# Nanobody side chains at the surface of a Phenylobacterium glycosyltransferase

## The target surface

The nanobody covered a hydrophobic helix face, the edge of a neighbouring strand and an acidic helix end on a cell wall biosynthesis glycosyltransferase from an unclassified Phenylobacterium. The target sequence may represent only one domain.

Target: MISVVIPAAQAVRDLAGLLPALVPAVVSGLVREAILVDPAPDGAMLAICEDSGAGLASDLASALERARGELILALPPALRLRPGWEESLRRHLESGGGPALVCAAPPSLIERLTGPRLAGVLLPADRARERKPADLAGLRRRLGRAALLT

Starting nanobody: QVQLVESGGGLVQAGDSLRLSCAASGRTSDIYTMAWFRQAPGKEREFVAAIRWDSGRTYYADSVRGRFTISKDNAKNTVNLRMNSLKSEDTAIYYCAASDVSFAVLRFLPKIYRYWGQGTQVTVSS

A model of the two together, with the target as the first chain:
């Protein structure tokens, strides 16, 4: 069961493109919850949390501490997940797969060498909590080698 | 495991009020949402009302808004549905349900509810 964590500060507009894409994963039982991270939420952010049921935390470390899932999927709000992304993730987990990057599209040749510009970060919750990570880039750097999921 | 037990159903006249209760027991710490669904003869099970366990935020189907009130009692782990101004169209089996999924936007989907009560009959005669 996965807890989704989204750094959402100043990204209210991006959430409309991201949160609905989580629905198939929730219905299939893969995702348990979403937690939005915003240190200074405005009325629009508060309304999104009320309407969606997403949790709200002031920083990434706090979101990770309250997450109930055994796995964390940290998503940049601008990531646009394609239909079927949840099946790719499910297959990865069923094969015993470890930490991974979740991508919007198959990476170009350059991106295979440098890593995708925009990706979700999948890792165990206990690893995610280590050293109170400040941001998504910090979490991503801790993965080292990771599978690329599309 | 969570067990849900409904009570309070019965036969009433149109315009009457009725109060349903749902007692939750077992491992209730994982529950995000408690809800009432209903199923009239020959129809699909439909959403009536829901309450978020942590925030107390409530949600209602349009057909019952303003007439029905869902509430919770944390000390007793119970959820109540007060039904006012009952109509013949409210006749159905009423089911209590509980979900361990945080997404409130999905509250109207029976499939996100892992735990269900046995149902209690409400009959509204004209």
């Amino acid at each position: 069961m996965i807890s989704v964590v989204i750094p959402a500060a100043q990204a209210v507009r991006d959430l409309a493109g991201l949160l609905p894409a989580l629905v198939p994963a929730v219905v299939s039982g893969l995702v348990r919850e979403a937690i939005l991270v915003d240190p200074a939420p405005d009325g629009a952010m508060l309304a999104i949390c009320e309407d969606s049921g997403a949790g709200l935390a002031s920083d990434l470390a706090s979101a990770l501490e309250r997450a109930r899932g055994e796995l964390i999927l940290a998503l940049p709000p601008a990531l646009r997940l394609r239909p079927g992304w949840e099946e790719s993730l499910r297959r990865h987990l069923e094969s015993g797969g470890g930490p991974a990057l979740v991508c919007a599209a198959p990476p170009s040749l350059i991106e295979r060498l440098t890593g995708p510009r925009l990706a979700g970060v999948l890792l165990p919750a206990d690893r995610a909590r280590e050293r109170k990570p400040a941001d998504l880039a910090g979490l991503r750097r801790r993965l080292g080698r990771a599978a690329l999921l599309t | 495991q969570v067990q849900l037990v409904e009570s309070g159903g019965g036969l009433v006249q149109a315009g009457d009020s009725l109060r349903l209760s749902c007692a939750a027991s077992g491992r209730t710490s994982d529950i995000y949402t408690m809800a009432w669904f209903r199923q009239a003869p020959g129809k699909e099970r439909e959403f009536v009302a829901a309450i978020r366990w942590d925030s107390g935020r409530t949600y209602y189907a349009d057909s019952v808004r303003g007439r029905f009130t869902i509430s919770k009692d944390n000390a007793k782990n119970t959820v109540n549905l007060r039904m006012n101004s009952l109509k013949s169209e409210d006749t159905a089996i009423y089911y209590c349900a509980a979900s361990d999924v945080s997404f409130a936007v999905l509250r109207f989907l029976p499939k996100i509810y892992r735990y269900w009560g046995q149902g209690t009959q409400v009959t509204v005669s004209s």

Every structure and binding outcome here was computed, and nothing was tested experimentally. Residues are numbered sequentially along each chain, without an antibody numbering scheme.

Of the binder's variable loops, CDR3 lay across target Leu22, Val23, Val26 and Val27 and along target Arg32 to Ala34. CDR2 faced target Glu50 and Asp51, and CDR1 reached target Glu33 and Arg68. Each round applied one or more swaps to the baseline, the best design so far, and was judged against it.

## CDR3 and CDR2 at the strand edge and helices

Round 1 put asparagine in place of Ser102 in CDR3, which was predicted to be harmful. The serine had formed a backbone-to-backbone hydrogen bond with target Arg32 and rested against target Glu33. The variant could not be placed reliably. Asparagine can make the same backbone bond, so these contacts did not explain the result.

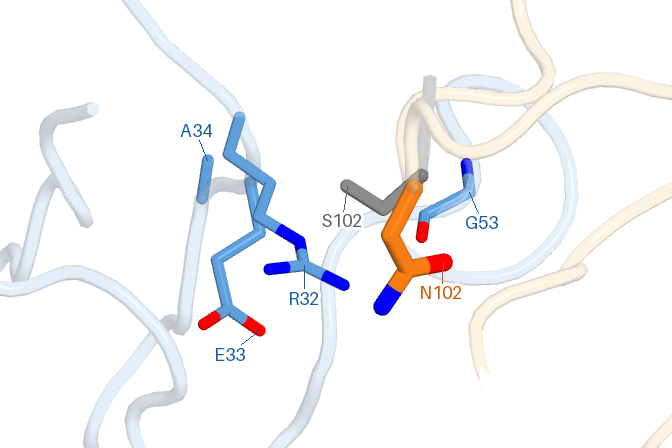
Asparagine (orange) in place of Ser102 (gray), with target Arg32, Glu33, Ala34 and Gly53 (blue). Here and below, any dashes link polar atoms that lie close in one sampled model; only those that persist from model to model count as bonds in the text.

Round 2 combined glutamate in place of Asp54, isoleucine in place of Ser102 and arginine in place of Lys111, and the model rated binding less likely. Binder Asp54 had no persistent contact, while Lys111 lay against target Val27. Two swaps preserved charge, whereas isoleucine brought a branched, nonpolar group to the strand edge. The binding position became uncertain, and no single swap could be blamed.

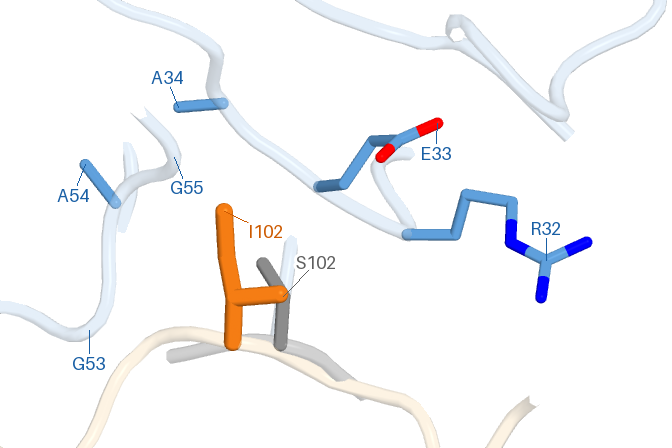
Isoleucine in place of Ser102, with target Arg32 to Ala34 and Gly53 to Gly55.

Proline in place of Tyr59 in CDR2, in round 3, was predicted to be harmful. The tyrosine had only grazed target Glu50, yet the variant had no dependable placement. Proline restricts the backbone and lacks an amide hydrogen, so it may have disturbed the structure supporting CDR2.

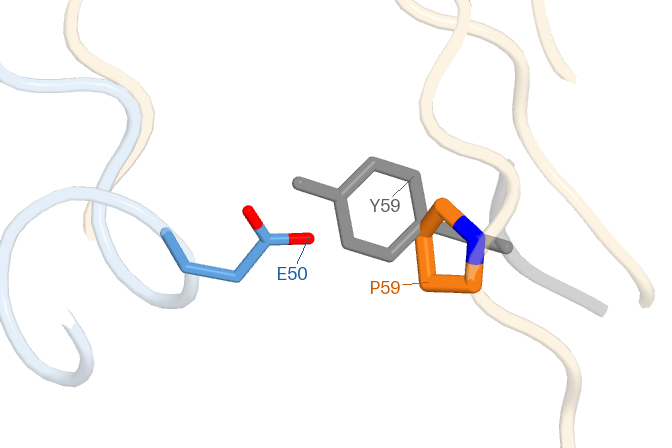
Proline in place of Tyr59, with target Glu50.

With leucine in place of Val101 in round 4, the nanobody was less likely to bind, by the model. The valine had packed against target Val26. Leucine is also hydrophobic, but no clear binding arrangement emerged, suggesting that this CDR3 site suited the shorter side chain.

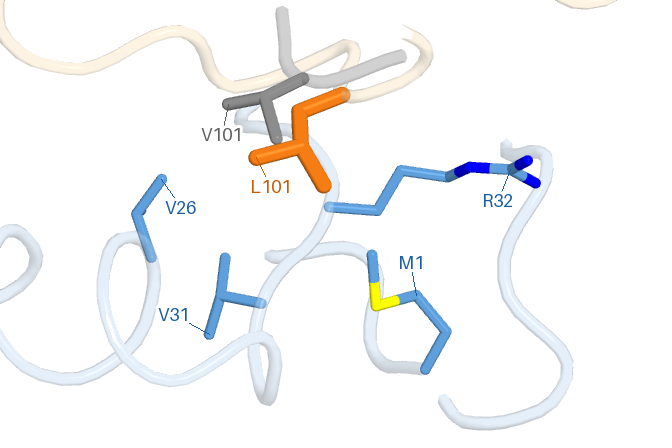
Leucine in place of Val101, overlaid on the earlier design's pose, with target Met1, Val26, Val31 and Arg32.

Round 5 introduced leucine in place of Arg57 in CDR2, a swap predicted to be harmful. The arginine had lain against target Glu50 and formed salt bridges with it and with target Asp51. Leucine cannot pair with these acids, which plausibly explained why the variant lacked a reliable position.

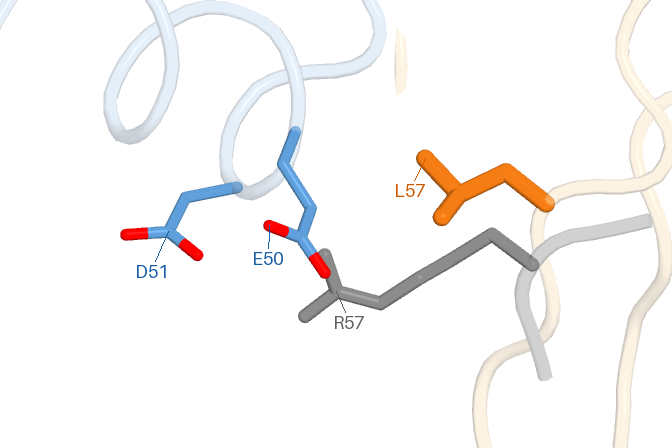
Leucine in place of Arg57, with target Glu50 and Asp51.

## CDR1 and the central stretch of CDR3

Round 6 brought phenylalanine in place of Tyr32, leucine in place of Val101 and valine in place of Ser102, together predicted to be harmful. Binder Tyr32, in CDR1, had hydrogen-bonded to target Glu33 and Arg68 and packed against the latter. Phenylalanine kept the ring without its hydroxyl, valine made the strand-edge position nonpolar, and the leucine had already fared poorly alone. The complex was poorly defined, and the contributions could not be separated.

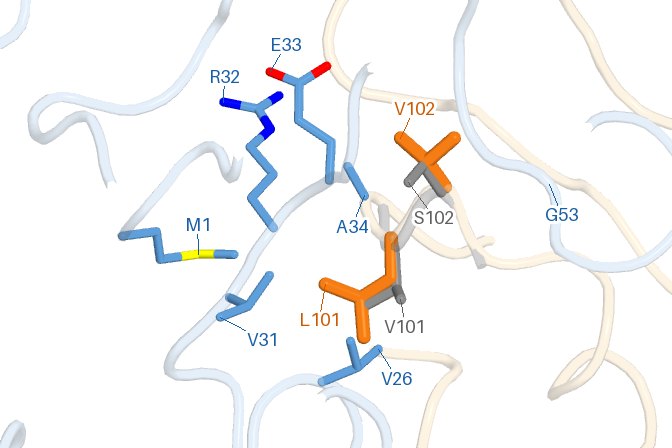
Valine in place of Ser102 and leucine in place of Val101, with target Val26, Val31 to Ala34 and Gly53.

In round 7, lysine in place of Tyr32 made binding less likely, by the model. Lysine could in principle pair with target Glu33, but it removed the ring that lay on target Arg68 and brought a like charge near that residue. Either effect might account for the uncertain placement.

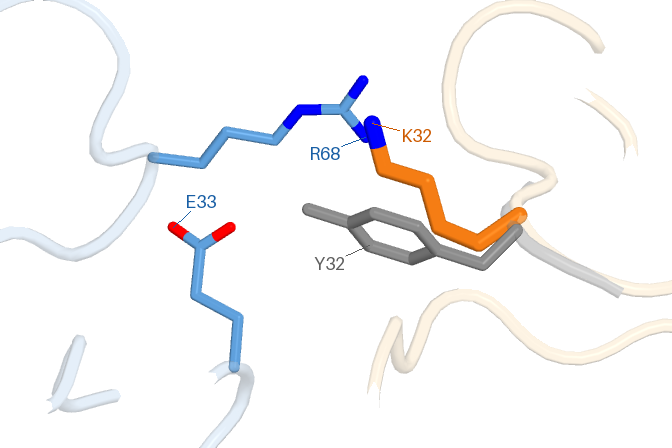
Lysine in place of Tyr32, overlaid on the earlier design's pose, with target Glu33 and Arg68.

Valine in place of Arg107 in CDR3, the swap in round 8, was predicted to be harmful. The arginine had no lasting contact with the target, so the contacts offered no reason why the variant could not be positioned with confidence.

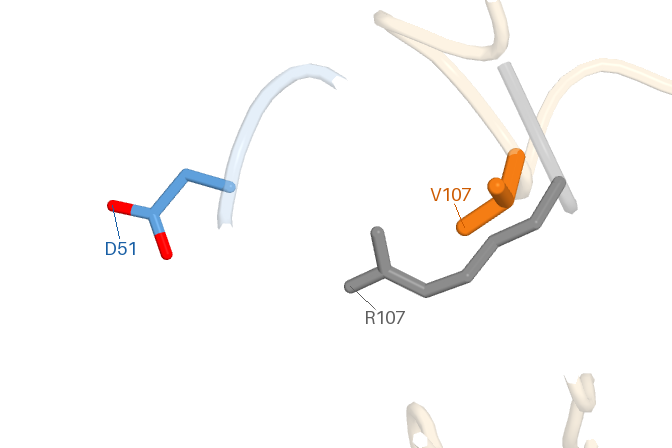
Valine in place of Arg107, with target Asp51.

Round 9 placed histidine in place of Ser102, and the model judged the variant less likely to bind. No trustworthy arrangement replaced the serine's contacts with target Arg32 and Glu33. Histidine can form hydrogen bonds, but its rigid ring may have fitted poorly beside the strand.

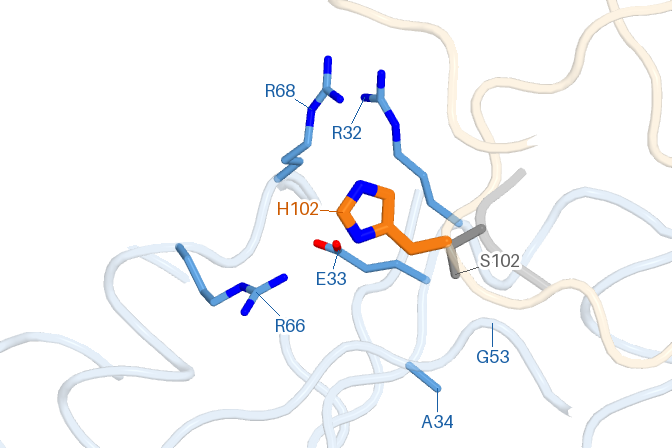
Histidine in place of Ser102, with target Arg32 to Ala34, Gly53, Arg66 and Arg68.

Round 10 joined leucine in place of Ile31, methionine in place of Ser102 and serine in place of Val105, a set predicted to be harmful. Binder Ile31 had no consistent contact, and Val105 only brushed target Asp51 and Ser52. The placement was again unreliable. Methionine altered the most closely engaged of these positions, but its effect was not isolated.

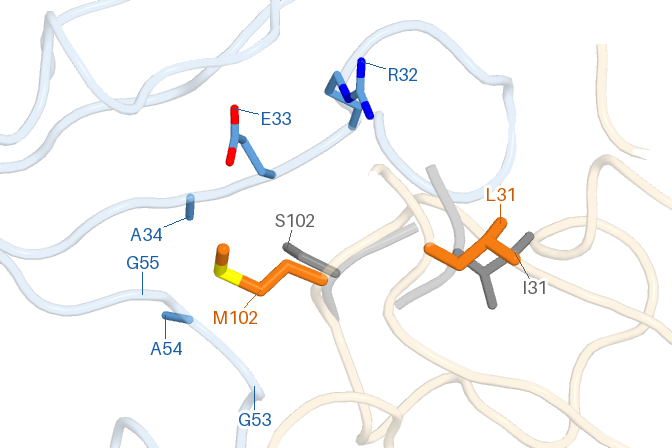
Methionine in place of Ser102 and leucine in place of Ile31, with target Arg32 to Ala34 and Gly53 to Gly55.

## CDR3 beside target Asp51 to Gly53

Glutamate in place of Val105, in round 11, was predicted to be helpful and became part of the baseline. Like the valine, it made only glancing contact with target Asp51 and Ser52. Elsewhere, the backbone of binder Asp30 gained a hydrogen bond to target Arg68, while binder Tyr32 lost its bond to that residue. The local contacts did not explain the gain, particularly for an acid placed near another acid.

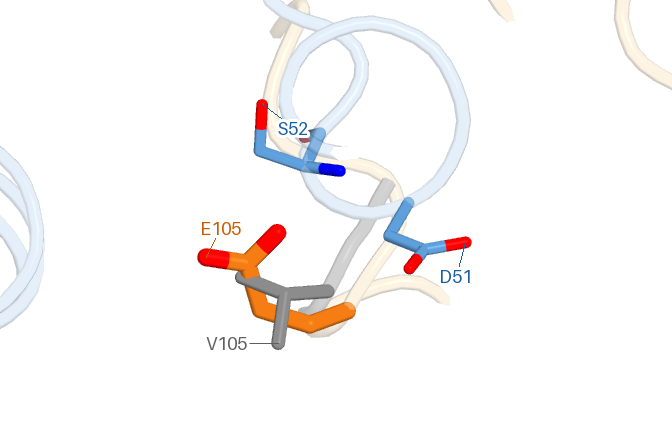
Glutamate in place of Val105, with target Asp51 and Ser52.

Round 12 put asparagine in place of Ser102 on the new baseline. By the model this design was far more likely to bind, and it was carried forward. The asparagine retained the serine's backbone pairing with target Arg32, its packing on target Glu33 and a hydrogen bond to the backbone of target Ala34 that was present in this baseline. It also packed against target Gly53 and hydrogen-bonded to its backbone, apparently bridging two target segments with its amide. The same swap had been unfavorable in round 1, so its predicted benefit depended on binder Glu105, for reasons the contacts left unclear.

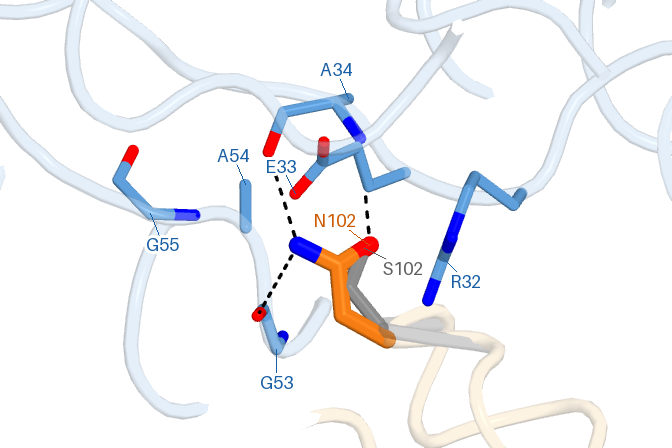
Asparagine in place of Ser102, with target Arg32 to Ala34 and Gly53 to Gly55.

In round 13, glycine in place of Asn102 was predicted to be very harmful. Glycine has no side chain to reach the backbone of target Ala34 or Gly53, and it makes a loop more flexible. Both losses could have contributed to the absence of a well-defined complex.

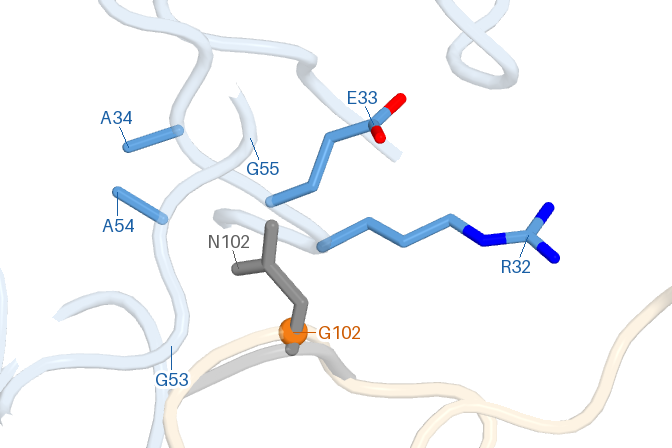
Glycine in place of Asn102, with target Arg32 to Ala34 and Gly53 to Gly55.

## The loops around target Val26 and Arg32

Aspartate in place of Val101 left the round 14 design much less likely to bind, by the model. The variant had no reliable placement, probably because a charged group had replaced the hydrophobic contact with target Val26. Together with the leucine result, this suggested a preference for a compact, nonpolar side chain.

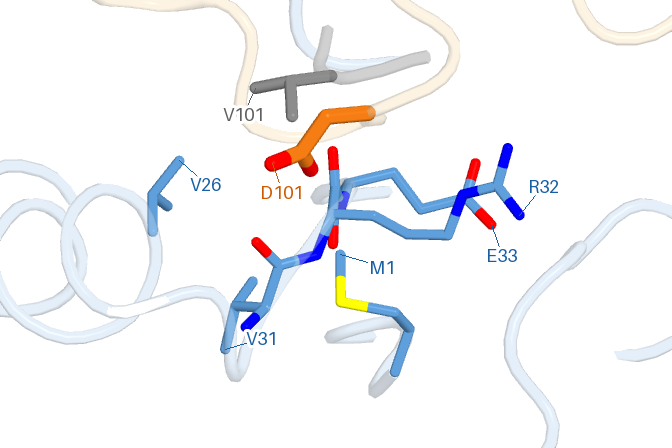
Aspartate in place of Val101, overlaid on the earlier design's pose, with target Met1, Val26 and Val31 to Glu33.

Round 15 combined aspartate in place of Tyr32, lysine in place of Tyr59 and glutamate in place of Asp100, and was predicted to be strongly harmful. Binder Tyr32 had bonded to target Glu33 and packed on target Arg68, and Tyr59 had skimmed target Glu50. Binder Asp100 had engaged target Arg32 through packing, a salt bridge and a backbone hydrogen bond. No dependable complex was obtained. Losing the ring and placing an acid near target Glu33 was a possible cause, though none of these swaps was tested alone.

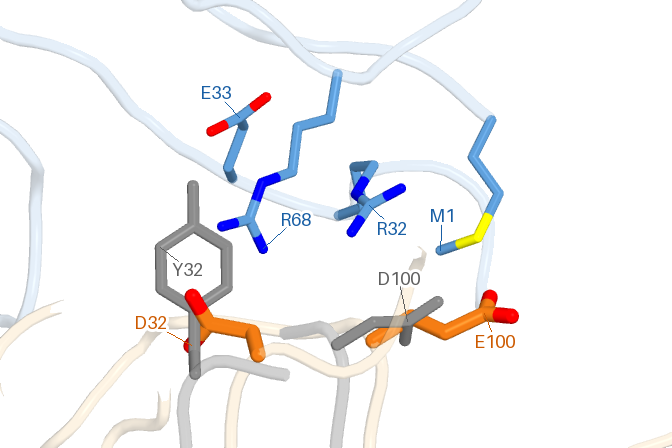
Glutamate in place of Asp100 and aspartate in place of Tyr32, with target Met1, Arg32, Glu33 and Arg68.

Round 16 introduced leucine in place of Asp100, isoleucine in place of Ala104 and arginine in place of Lys111. The set was predicted to be helpful and was retained. Leucine kept the backbone hydrogen bond to target Arg32 but gave up the salt bridge and packing. Isoleucine preserved backbone pairing with target Ser52 and added packing on target Ser52 and Gly53. Arginine, like lysine, lay against target Val27 and bonded to its backbone.

Elsewhere, binder Asp30 gained a backbone hydrogen bond to target Arg32, and binder Tyr32 and Glu105 packed on target Glu33 and Ser52, respectively. Binder Arg57 lost its salt bridge to target Asp51 and its bond to the backbone of target Glu50. Closer packing may have outweighed the lost polar contacts, but no individual swap could be credited.

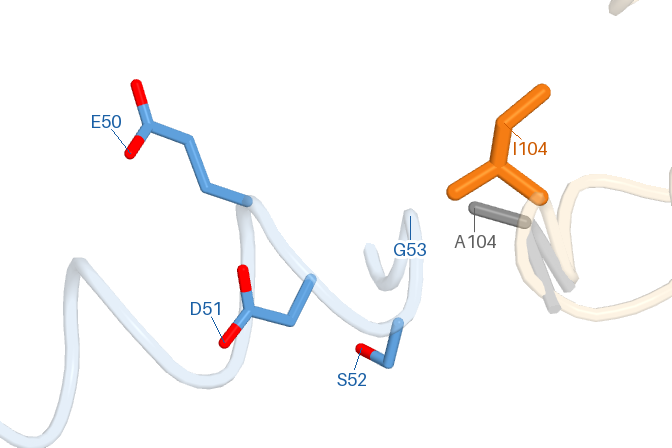
Isoleucine in place of Ala104, with target Glu50 to Gly53.

## The assembled interface

The round 16 design was the best overall. It differed from the start at Leu100, Asn102, Ile104, Glu105 and Arg111, all in CDR3. By the model it was far more likely to bind than the starting nanobody, and its interface was predicted with confidence.

Final nanobody: QVQLVESGGGLVQAGDSLRLSCAASGRTSDIYTMAWFRQAPGKEREFVAAIRWDSGRTYYADSVRGRFTISKDNAKNTVNLRMNSLKSEDTAIYYCAASLVNFIELRFLPRIYRYWGQGTQVTVSS

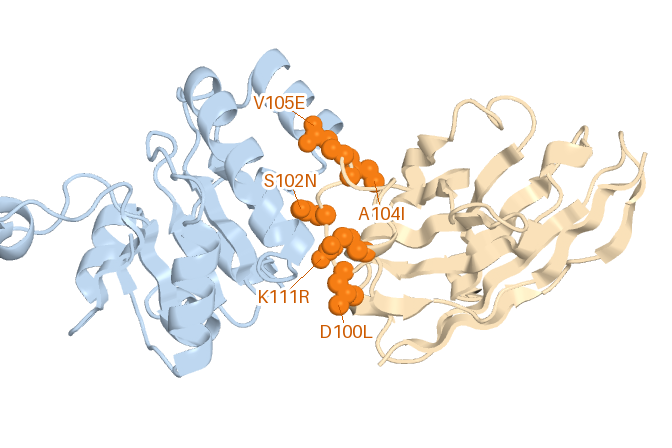
The final complex, with the target in pale blue, the binder in pale orange and side chains that differ from the start as orange spheres.

## What the predictions favored on this surface

The predictions favored a CDR3 that paired its backbone with target Arg32 and Ser52 and covered the hydrophobic helix. Binder Phe103 spanned target Leu22, Val26 and Val31 to Ala34, and binder Leu106 lay on target Val23 and Val26, although neither was varied. Position 101 suited a small hydrophobic residue, and position 102 suited asparagine's amide once glutamate occupied position 105. Leucine at 100, isoleucine at 104 and arginine at 111 were supported only as a group.

On the flanks, the predictions favored tyrosine at binder position 32, against target Glu33 and Arg68, and a positive side chain at 57, facing target Glu50. They disfavored leucine or aspartate at binder position 101, glycine or histidine at 102, lysine at 32 and leucine at 57. Proline at 59 and valine at 107 were also predicted to be harmful, even though the original residues made little or no contact with the target.